Redesigning a minibinder against a passerine glutathione S-transferase

The starting design was a 66-residue minibinder modelled against a glutathione S-transferase from Passeriformes, the perching birds. The target sequence may represent just one domain of the protein.

Target: LFQQVPMVEIDGMKMVQTRAIANYISTKYNLYGKDLKERALIDMYVEGMFDLNELLMTYVIQPADKKEQHYANMMDKTENRYFPVFEKVLKDHGKDFLVGNQLSRADVQLLEIILMVEEWEPGILAKFPLLQVNEWAV

Starting design: MKRFRRLAKILIKKVNKIPGVRLYANDLKDDDDDSLDGIRELVDVLFLAILILIADRRQRRRERNQ

Predicted complex (target, then binder):
Amino acid sequence: LFQQVPMVEIDGMKMVQTRAIANYISTKYNLYGKDLKERALIDMYVEGMFDLNELLMTYVIQPADKKEQHYANMMDKTENRYFPVFEKVLKDHGKDFLVGNQLSRADVQLLEIILMVEEWEPGILAKFPLLQVNEWAV
Amino acid sequence: MKRFRRLAKILIKKVNKIPGVRLYANDLKDDDDDSLDGIRELVDVLFLAILILIADRRQRRRERNQ
């Protein structure tokens, strides 16, 4: 469809646009919260994760003379802004999952971010024990 | 990004074994990490692969527990 990838074929339907695909699958398989309040929390956390993802991804296109500065900034934001928030969410609402004490698309998105950050900074989770547990549970 | 990419390739193969489901992606070559479009596709593909596999696992568990 418009020769775009990633494309997913599911339920006899061809879909593009990652967010649309994720919405469909998460709704169908009960990975998007049990009610509107939980869905709002999932959306809020996922939007924050999208912001962090953009910061991380843009590292790869930085000019050589700005890569070190960008890396320092993105790791500072990860370690001191984003991961502490998600760690506290796990502590306050349920130690294994971000929302509703059950697996949701928010946990899957968090896992993707953790895997990407760990590719560049393997020790990043040392001070986030609940994020370590979430990574294992997913 | 070598481990990230390797994981994505493995998970795509697993997704594509699910009946009625297919995840289409470009080849995940090492030089794709040099472009924003390339890394966005890699990130999206890995995320979708994980989501689909978890959804399939959850569905299979419900069927076994009935």
């Amino acid at each position: 469809l418009f020769q775009q990838v990633p494309m997913v074929e599911i339920d006899g339907m061809k879909m593009v646009q990652t967010r649309a695909i994720a919405n469909y699958i998460s709704t169908k398989y009960n990975l998007y919260g049990k009610d509107l309040k939980e869905r709002a929390l999932i959306d809020m956390y996922v939007e924050g994760m999208f912001d962090l993802n953009e910061l991380l991804m843009t590292y790869v296109i930085q000019p050589a003379d700005k890569k070190e500065q960008h890396y320092a900034n993105m790791m500072d934001k990860t370690e001191n802004r984003y991961f502490p928030v998600f760690e506290k969410v796990l502590k306050d609402h349920g130690k294994d999952f971000l929302v509703g004490n059950q697996l949701s698309r928010a946990d899957v998105q968090l896992l993707e971010i953790i895997l990407m950050v760990e590719e560049w900074e393997p020790g990043i989770l040392a001070k986030f024990p609940l994020l370590q547990v979430n990574e294992w549970a997913v | 990004m070598k481990r990230f990419r390797r994981l994505a390739k493995i998970l795509i193969k697993k997704v594509n074994k699910i009946p009625g489901v297919r995840l289409y992606a470009n080849d995940l070559k090492d030089d794709d990490d040099d472009s924003l479009d390339g890394i966005r596709e890699l990130v999206d593909v890995l995320f979708l692969a994980i989501l689909i596999l978890i959804a399939d696992r959850r569905q299979r568990r419900r069927e076994r527990n009935q």

The binder's long third helix lay across a largely hydrophobic surface, with Phe47, Leu48, Leu51 and Ile52 over a patch that included the target's Thr18, Ala22, Ile25 and Val108. A short binder strand paired with the target's strand at Met7 and Glu9, and the binder's N-terminus sat against the target helix bearing Glu112 and Glu119. All structures and binding effects described here came from computation, not measurement. Each variant was built on the best design so far, the baseline, and compared with it.

V43N left predicted binding about where it was. In the third helix, Val43 had packed on the target's Met57, Glu112 and Met116. Asparagine kept the Met57 contact and hydrogen-bonded to the target's Asn53 and Glu112, while the binder's Phe4 lost its contact with Glu112 and its backbone bond to Glu119. The polar gains may simply have offset the losses.

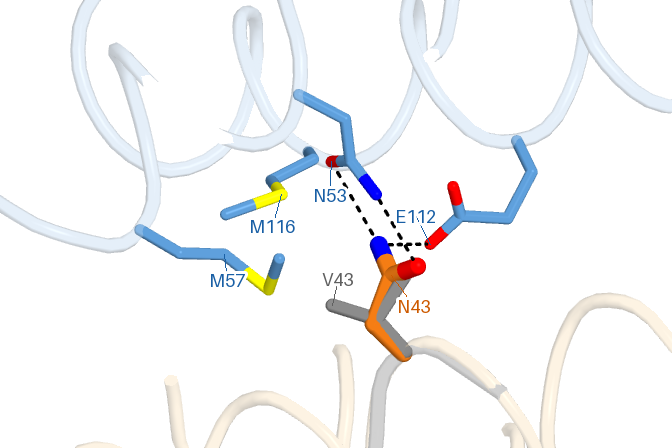
V43N beside the target's Asn53, Met57, Glu112 and Met116, with the old side chain gray, the new one orange and target residues blue. In every panel, a dashed line is a polar contact in that particular model; some don't hold up in repeat predictions, and the text doesn't count them.

K2S performed much like the baseline in silico. Lys2, in the first helix, bonded to the target's Glu119 through its backbone, which serine did equally well, so the lysine side chain seemed dispensable.

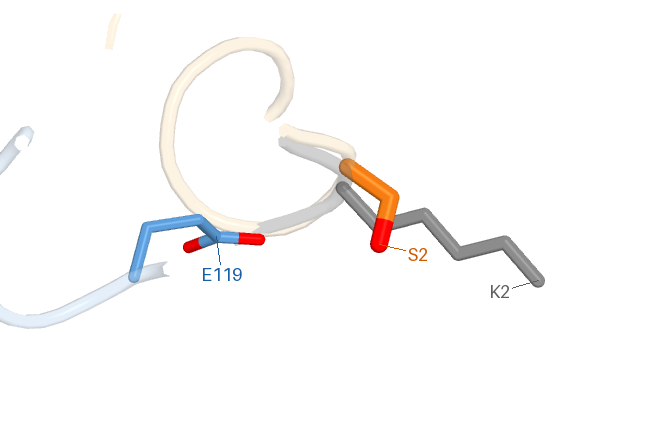
K2S near the target's Glu119.

With V21I, the prediction again hardly moved. Both side chains packed on the target's Ile10 from the loop before the binder's strand. The binder's Leu48 picked up the target's Ala22, without evident benefit.

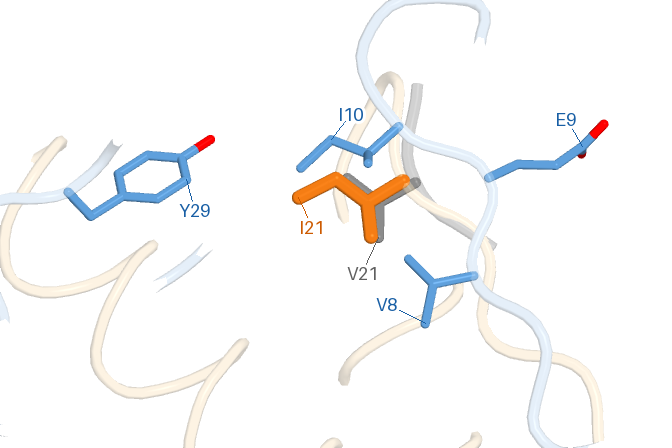
V21I with the target's Val8, Glu9, Ile10 and Tyr29.

I52V was neither a better nor a poorer predicted binder. Ile52 had reached from the third helix to the target's Val8 and Ile25, whereas the shorter valine only grazed Ile25. Apparently that packing could be trimmed at little cost.

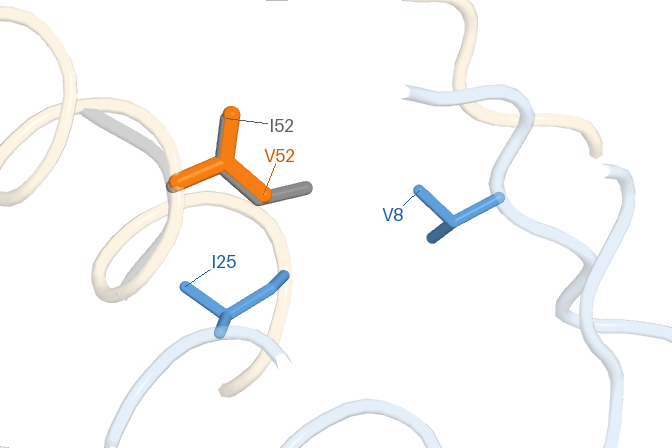
I52V facing the target's Val8 and Ile25.

F4L+Y24M+L36R came out level with the baseline in silico. Leu4 still packed on the target's Leu115 and Met116, but the binder's N-terminal backbone bonds to Glu119 disappeared. Met24 preserved the strand pairing and packing with the target's Met7, while giving up the tyrosine's hydrogen bond to Glu9. In the third helix, Arg36 kept the leucine's contacts with the target's Met57 and Ile61 and added a salt bridge to Glu54, which may have compensated.

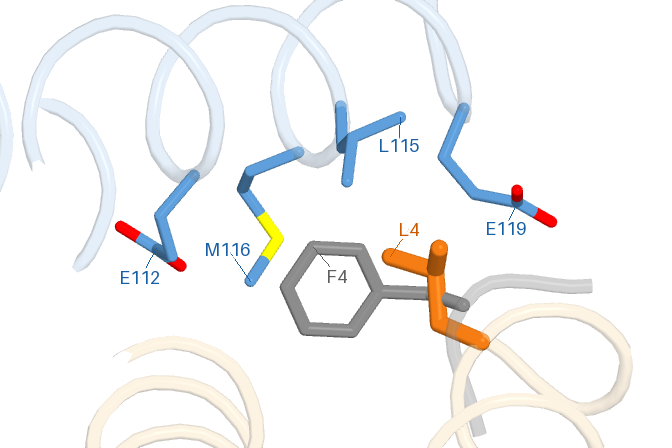
F4L against the target's Glu112, Leu115, Met116 and Glu119.

R22H made no appreciable difference to predicted binding. This strand residue paired backbone to backbone with the target's Glu9, and histidine maintained that pairing.

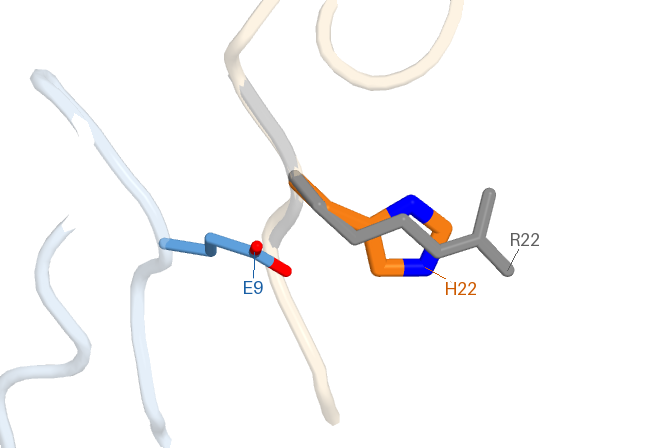
R22H alongside the target's Glu9.

R3H+F47H+R58Y also matched the baseline in silico. His3 hydrogen-bonded to the target's Glu119 in place of the arginine's salt bridge. Phe47 had spread over the target's Thr18, Ala22, Val108, Gln109 and Glu112; histidine stayed with only Gln109 and Glu112, but hydrogen-bonded to them. Tyr58 traded a bond to the backbone of the target's Asn30 for packing on Leu103. The site around the binder's position 47 seemed polar enough to accept either ring, at least in this combination.

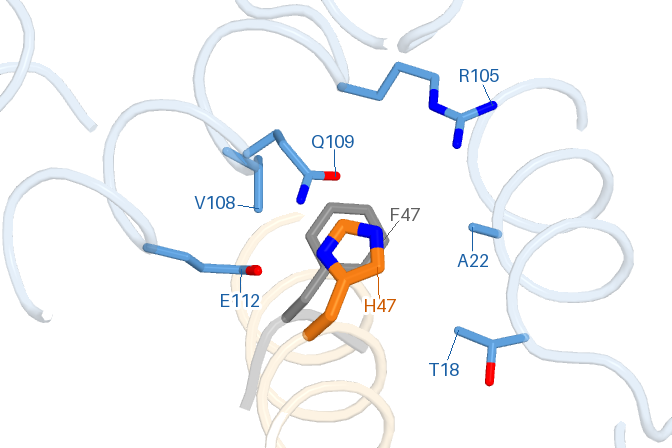
F47H among the target's Thr18, Ala22, Arg105, Val108, Gln109 and Glu112.

For L23I, predicted binding was essentially unchanged. Leu23, in the binder's strand, only brushed the target's Pro6, Met7 and Val8, and isoleucine was similarly distant from the latter two.

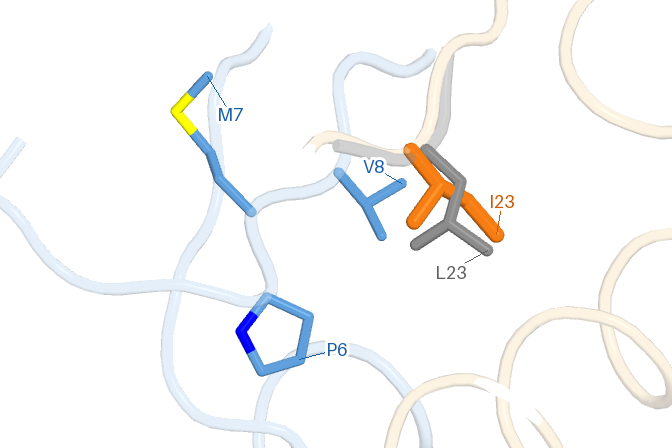
L23I near the target's Pro6, Met7 and Val8.

R22L likewise performed on a par with the baseline in silico. The backbone pairing with the target's Glu9 survived, although the binder's Tyr24 lost its hydrogen bond to that residue. With arginine, histidine and leucine all accepted, position 22 appeared to contribute through its main chain.

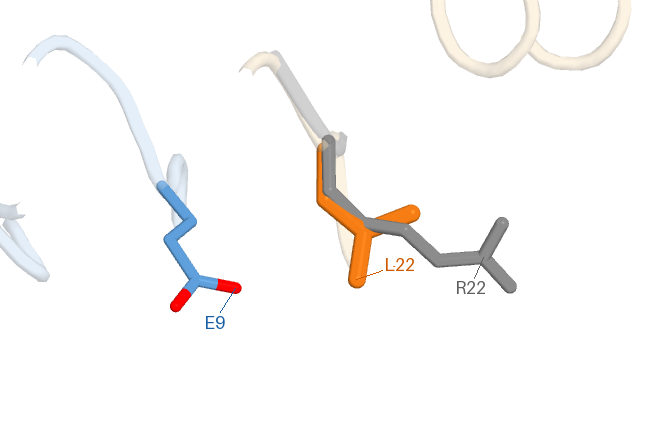
R22L next to the target's Glu9.

L46P+L48F+I54L was a poorer predicted binder. All three swaps lay in the third helix. Position 46 was hardly in contact before or after, Phe48 kept the leucine's packing on the target's Pro6, Thr18 and Ile21, and Leu54 retained the target's Leu103 but lost Leu31. Proline lacks the amide hydrogen that a helix needs, and nearby contacts did shift, with the binder's Val43 leaving Glu112 and Asp44 leaving Pro6. A distorted helix was thus plausible, though the proline was never tested alone.

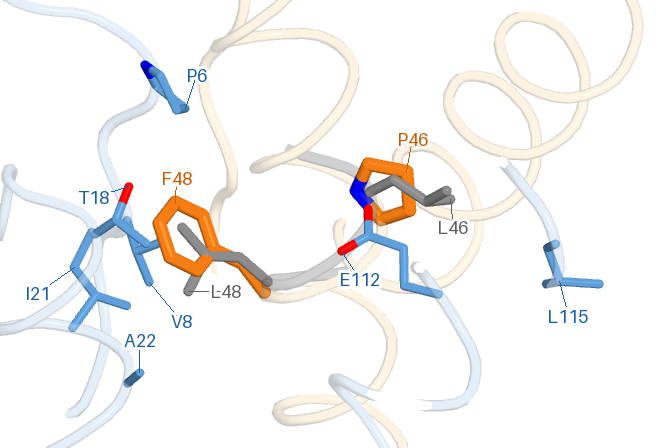
L48F and L46P with the target's Pro6, Thr18, Ile21, Glu112 and Leu115.

R3E+V21I+N26R yielded a comparable predicted binder. Glu3 lost the salt bridge to the target's Glu119 but kept the backbone bond and packed against it. Ile21 again sat on the target's Ile10, and Arg26, in a binder loop, packed on the target's Val5, which asparagine had scarcely reached. Any cost of the charge reversal may have been masked by the other swaps. Nothing had yet displaced the starting design.

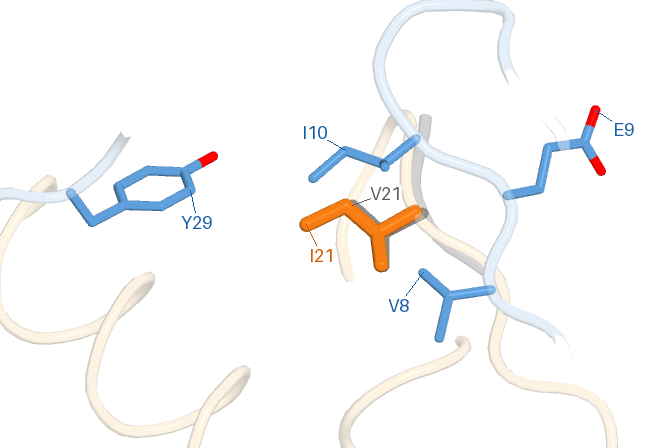
V21I beside the target's Val8, Glu9, Ile10 and Tyr29.

K2R+L51D+I52T underperformed badly in silico. No reliable pose emerged, so its contacts could not be read. In the baseline, Leu51 lay on the target's Ala22, Ile25 and Val108, with Ile52 alongside. Since positions 2 and 52 had tolerated other swaps, I suspected the aspartate most: burying a carboxylate among nonpolar side chains is costly. The more polar Thr52 could have compounded the problem.

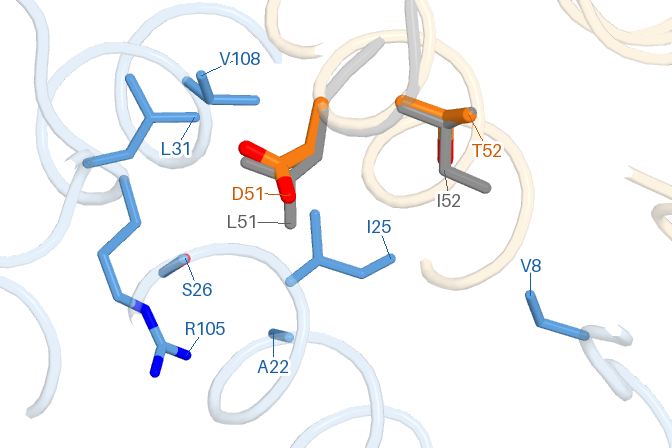
L51D and I52T, laid onto the earlier design's pose, with the target's Val8, Ala22, Ile25, Leu31 and Val108.

F4H was a better predicted binder and became the baseline. Histidine kept the phenylalanine's packing on the target's Glu112, Leu115 and Met116, along with the backbone bond to Glu119, and added a hydrogen bond to Glu112. The binder's Arg3 and Leu46 also settled against Glu119 and Glu112, respectively. This stretch of target mixes greasy and acidic side chains, which probably suited a ring that could both pack and donate a hydrogen bond.

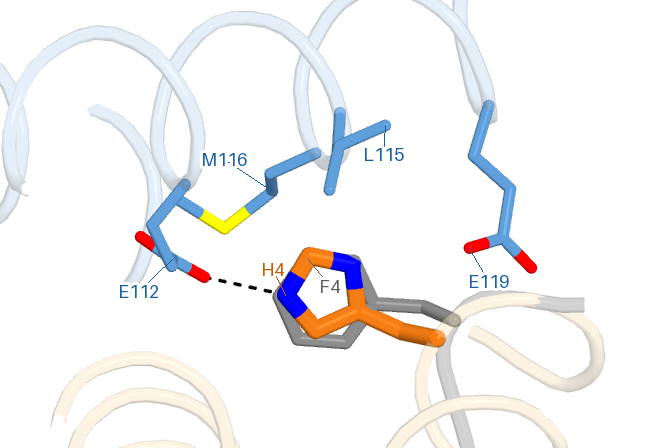
F4H against the target's Glu112, Leu115, Met116 and Glu119.

R3E, now made alone on the His4 baseline, underperformed in silico. Arginine and glutamate both packed on the target's Glu119 and bonded to it through the backbone, so the contacts did not explain the drop. Repulsion between neighbouring carboxylates was a reasonable guess, but the same swap had been tolerated earlier with Phe4 and two other changes, so its cost seemed to depend on context.

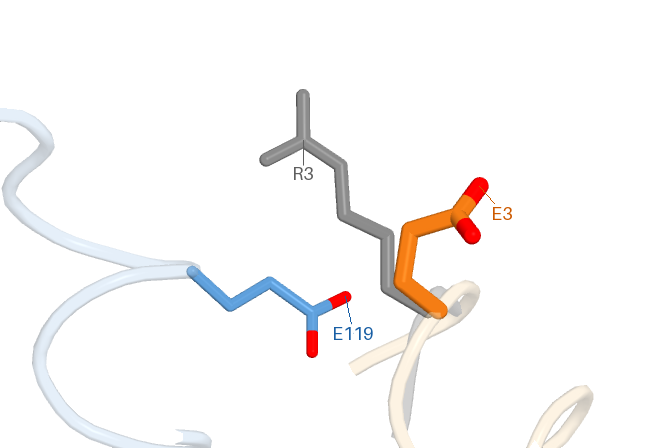
R3E beside the target's Glu119.

N26H+L51N+R62Q gave a poorer predicted binder. His26 gained packing on the target's Val5, and Gln62 lost only the arginine's glancing contact with the target's Tyr29 and Asn30. The larger change was at the binder's position 51, where leucine had packed on the target's Ala22, Ile25, Arg105 and Val108, and asparagine held only Val108. Even an uncharged polar group seemed ill suited there, although the swaps were not separated.

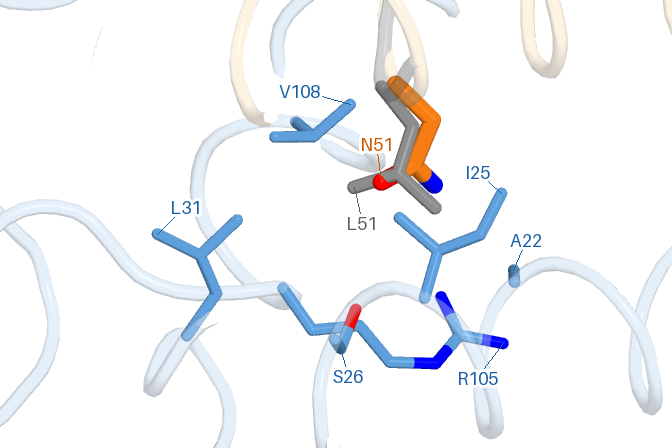
L51N among the target's Ala22, Ile25, Ser26, Leu31, Arg105 and Val108.

M1K+R3A+L51K was a far poorer predicted binder, with no dependable pose. It removed Met1, which had packed on the target's Met116 and Trp120, and Arg3's side chain beside Glu119. It also put a positive charge into Leu51's mostly nonpolar site, close to the target's Arg105. Each swap could have contributed, but the common thread with the aspartate and asparagine variants was the loss of Leu51.

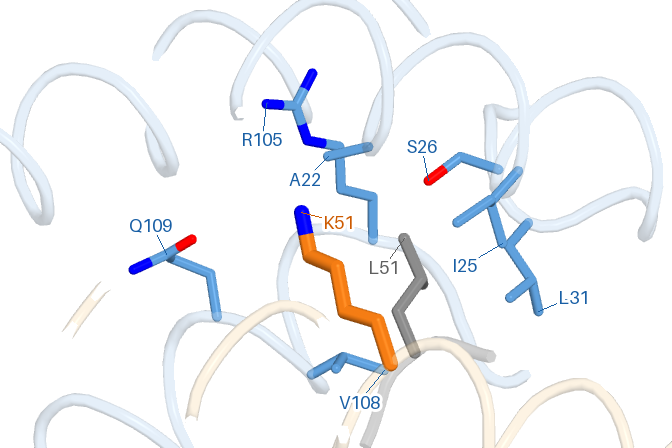
L51K with the target's Ala22, Ile25, Arg105, Val108 and Gln109.

L36I+R40E+Q59R fell short of the baseline in silico. Along the third helix, Ile36 kept the target's Met57 and Ile61 but lost Thr58, and Arg59 packed on the target's Tyr29 as glutamine had. Glu40 still touched Met57 but forfeited the salt bridge to the target's Glu54, and the binder's Val43 slipped off Met57. Replacing an ion pair with like charges was the likeliest cause, though it was not isolated.

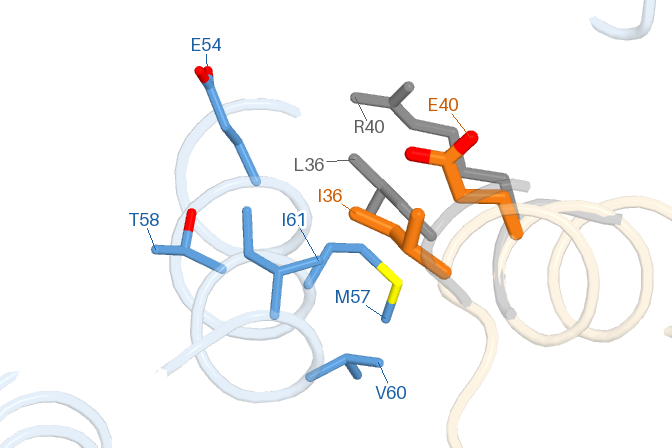
L36I and R40E facing the target's Glu54, Met57, Thr58, Val60 and Ile61.

K2S+L7R+I50Q outperformed the His4 baseline in silico and replaced it. Leu7, in the first helix, had barely reached the target's Leu115, whereas arginine formed a salt bridge with Glu112. In the third helix, Ile50 had packed on the target's Val108 and Leu111; glutamine kept Val108 and both packed on and hydrogen-bonded to Glu112. Meanwhile, the binder's His4 gave up its bond to Glu112 and packed on Glu119, Ser2 made no steady contact, and the backbone bonds from positions 2 to 4 to Glu119 were lost. Since K2S alone had been neutral earlier, the gain probably came from the new partners for Glu112, though their shares could not be separated.

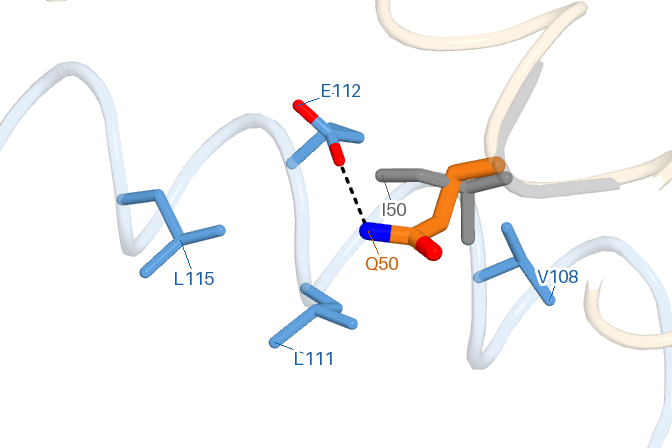
I50Q with the target's Val108, Leu111, Glu112 and Leu115.

The best design overall therefore carried K2S+F4H+L7R+I50Q, and it was a far better predicted binder than the start, with a confidently modelled interface.

Final design: MSRHRRRAKILIKKVNKIPGVRLYANDLKDDDDDSLDGIRELVDVLFLAQLILIADRRQRRRERNQ

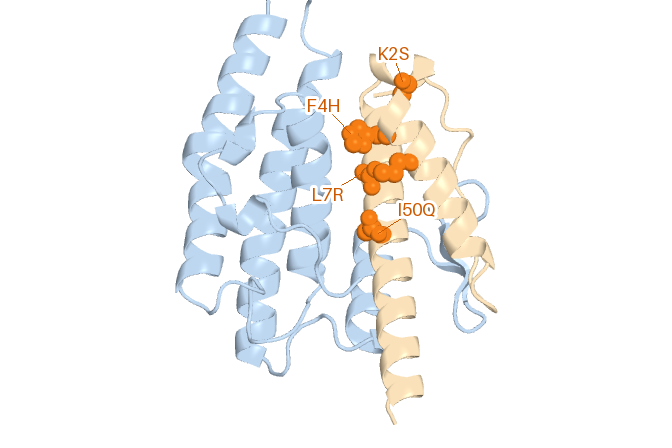
The whole final complex, with the target pale blue, the binder pale orange and the side chains that differ from the start as orange spheres.

For this target, the predictions favor a hydrophobic helix face with polar partners for the acidic residues beside it. The binder's Leu51 should stay nonpolar against the target's Ala22, Ile25 and Val108, supported by Leu48 and a ring at position 47, while position 52 can be somewhat smaller. The target's Glu112 is best met by donors and positive charge, as from the binder's Gln50 and Arg7. Histidine is favored over phenylalanine at binder position 4, where it finally packed on the target's Met116 and hydrogen-bonded to Glu119. Arginines at binder positions 3 and 40 suit the target's Glu119 and Glu54. The binder's strand should keep its backbone pairing with the target's Met7 and Glu9, but its side chains have some freedom. The predictions argue against polar or charged residues at binder position 51, acids facing the target's glutamates, and proline within the long helix, with the caution that most of those warnings came from variants carrying several swaps.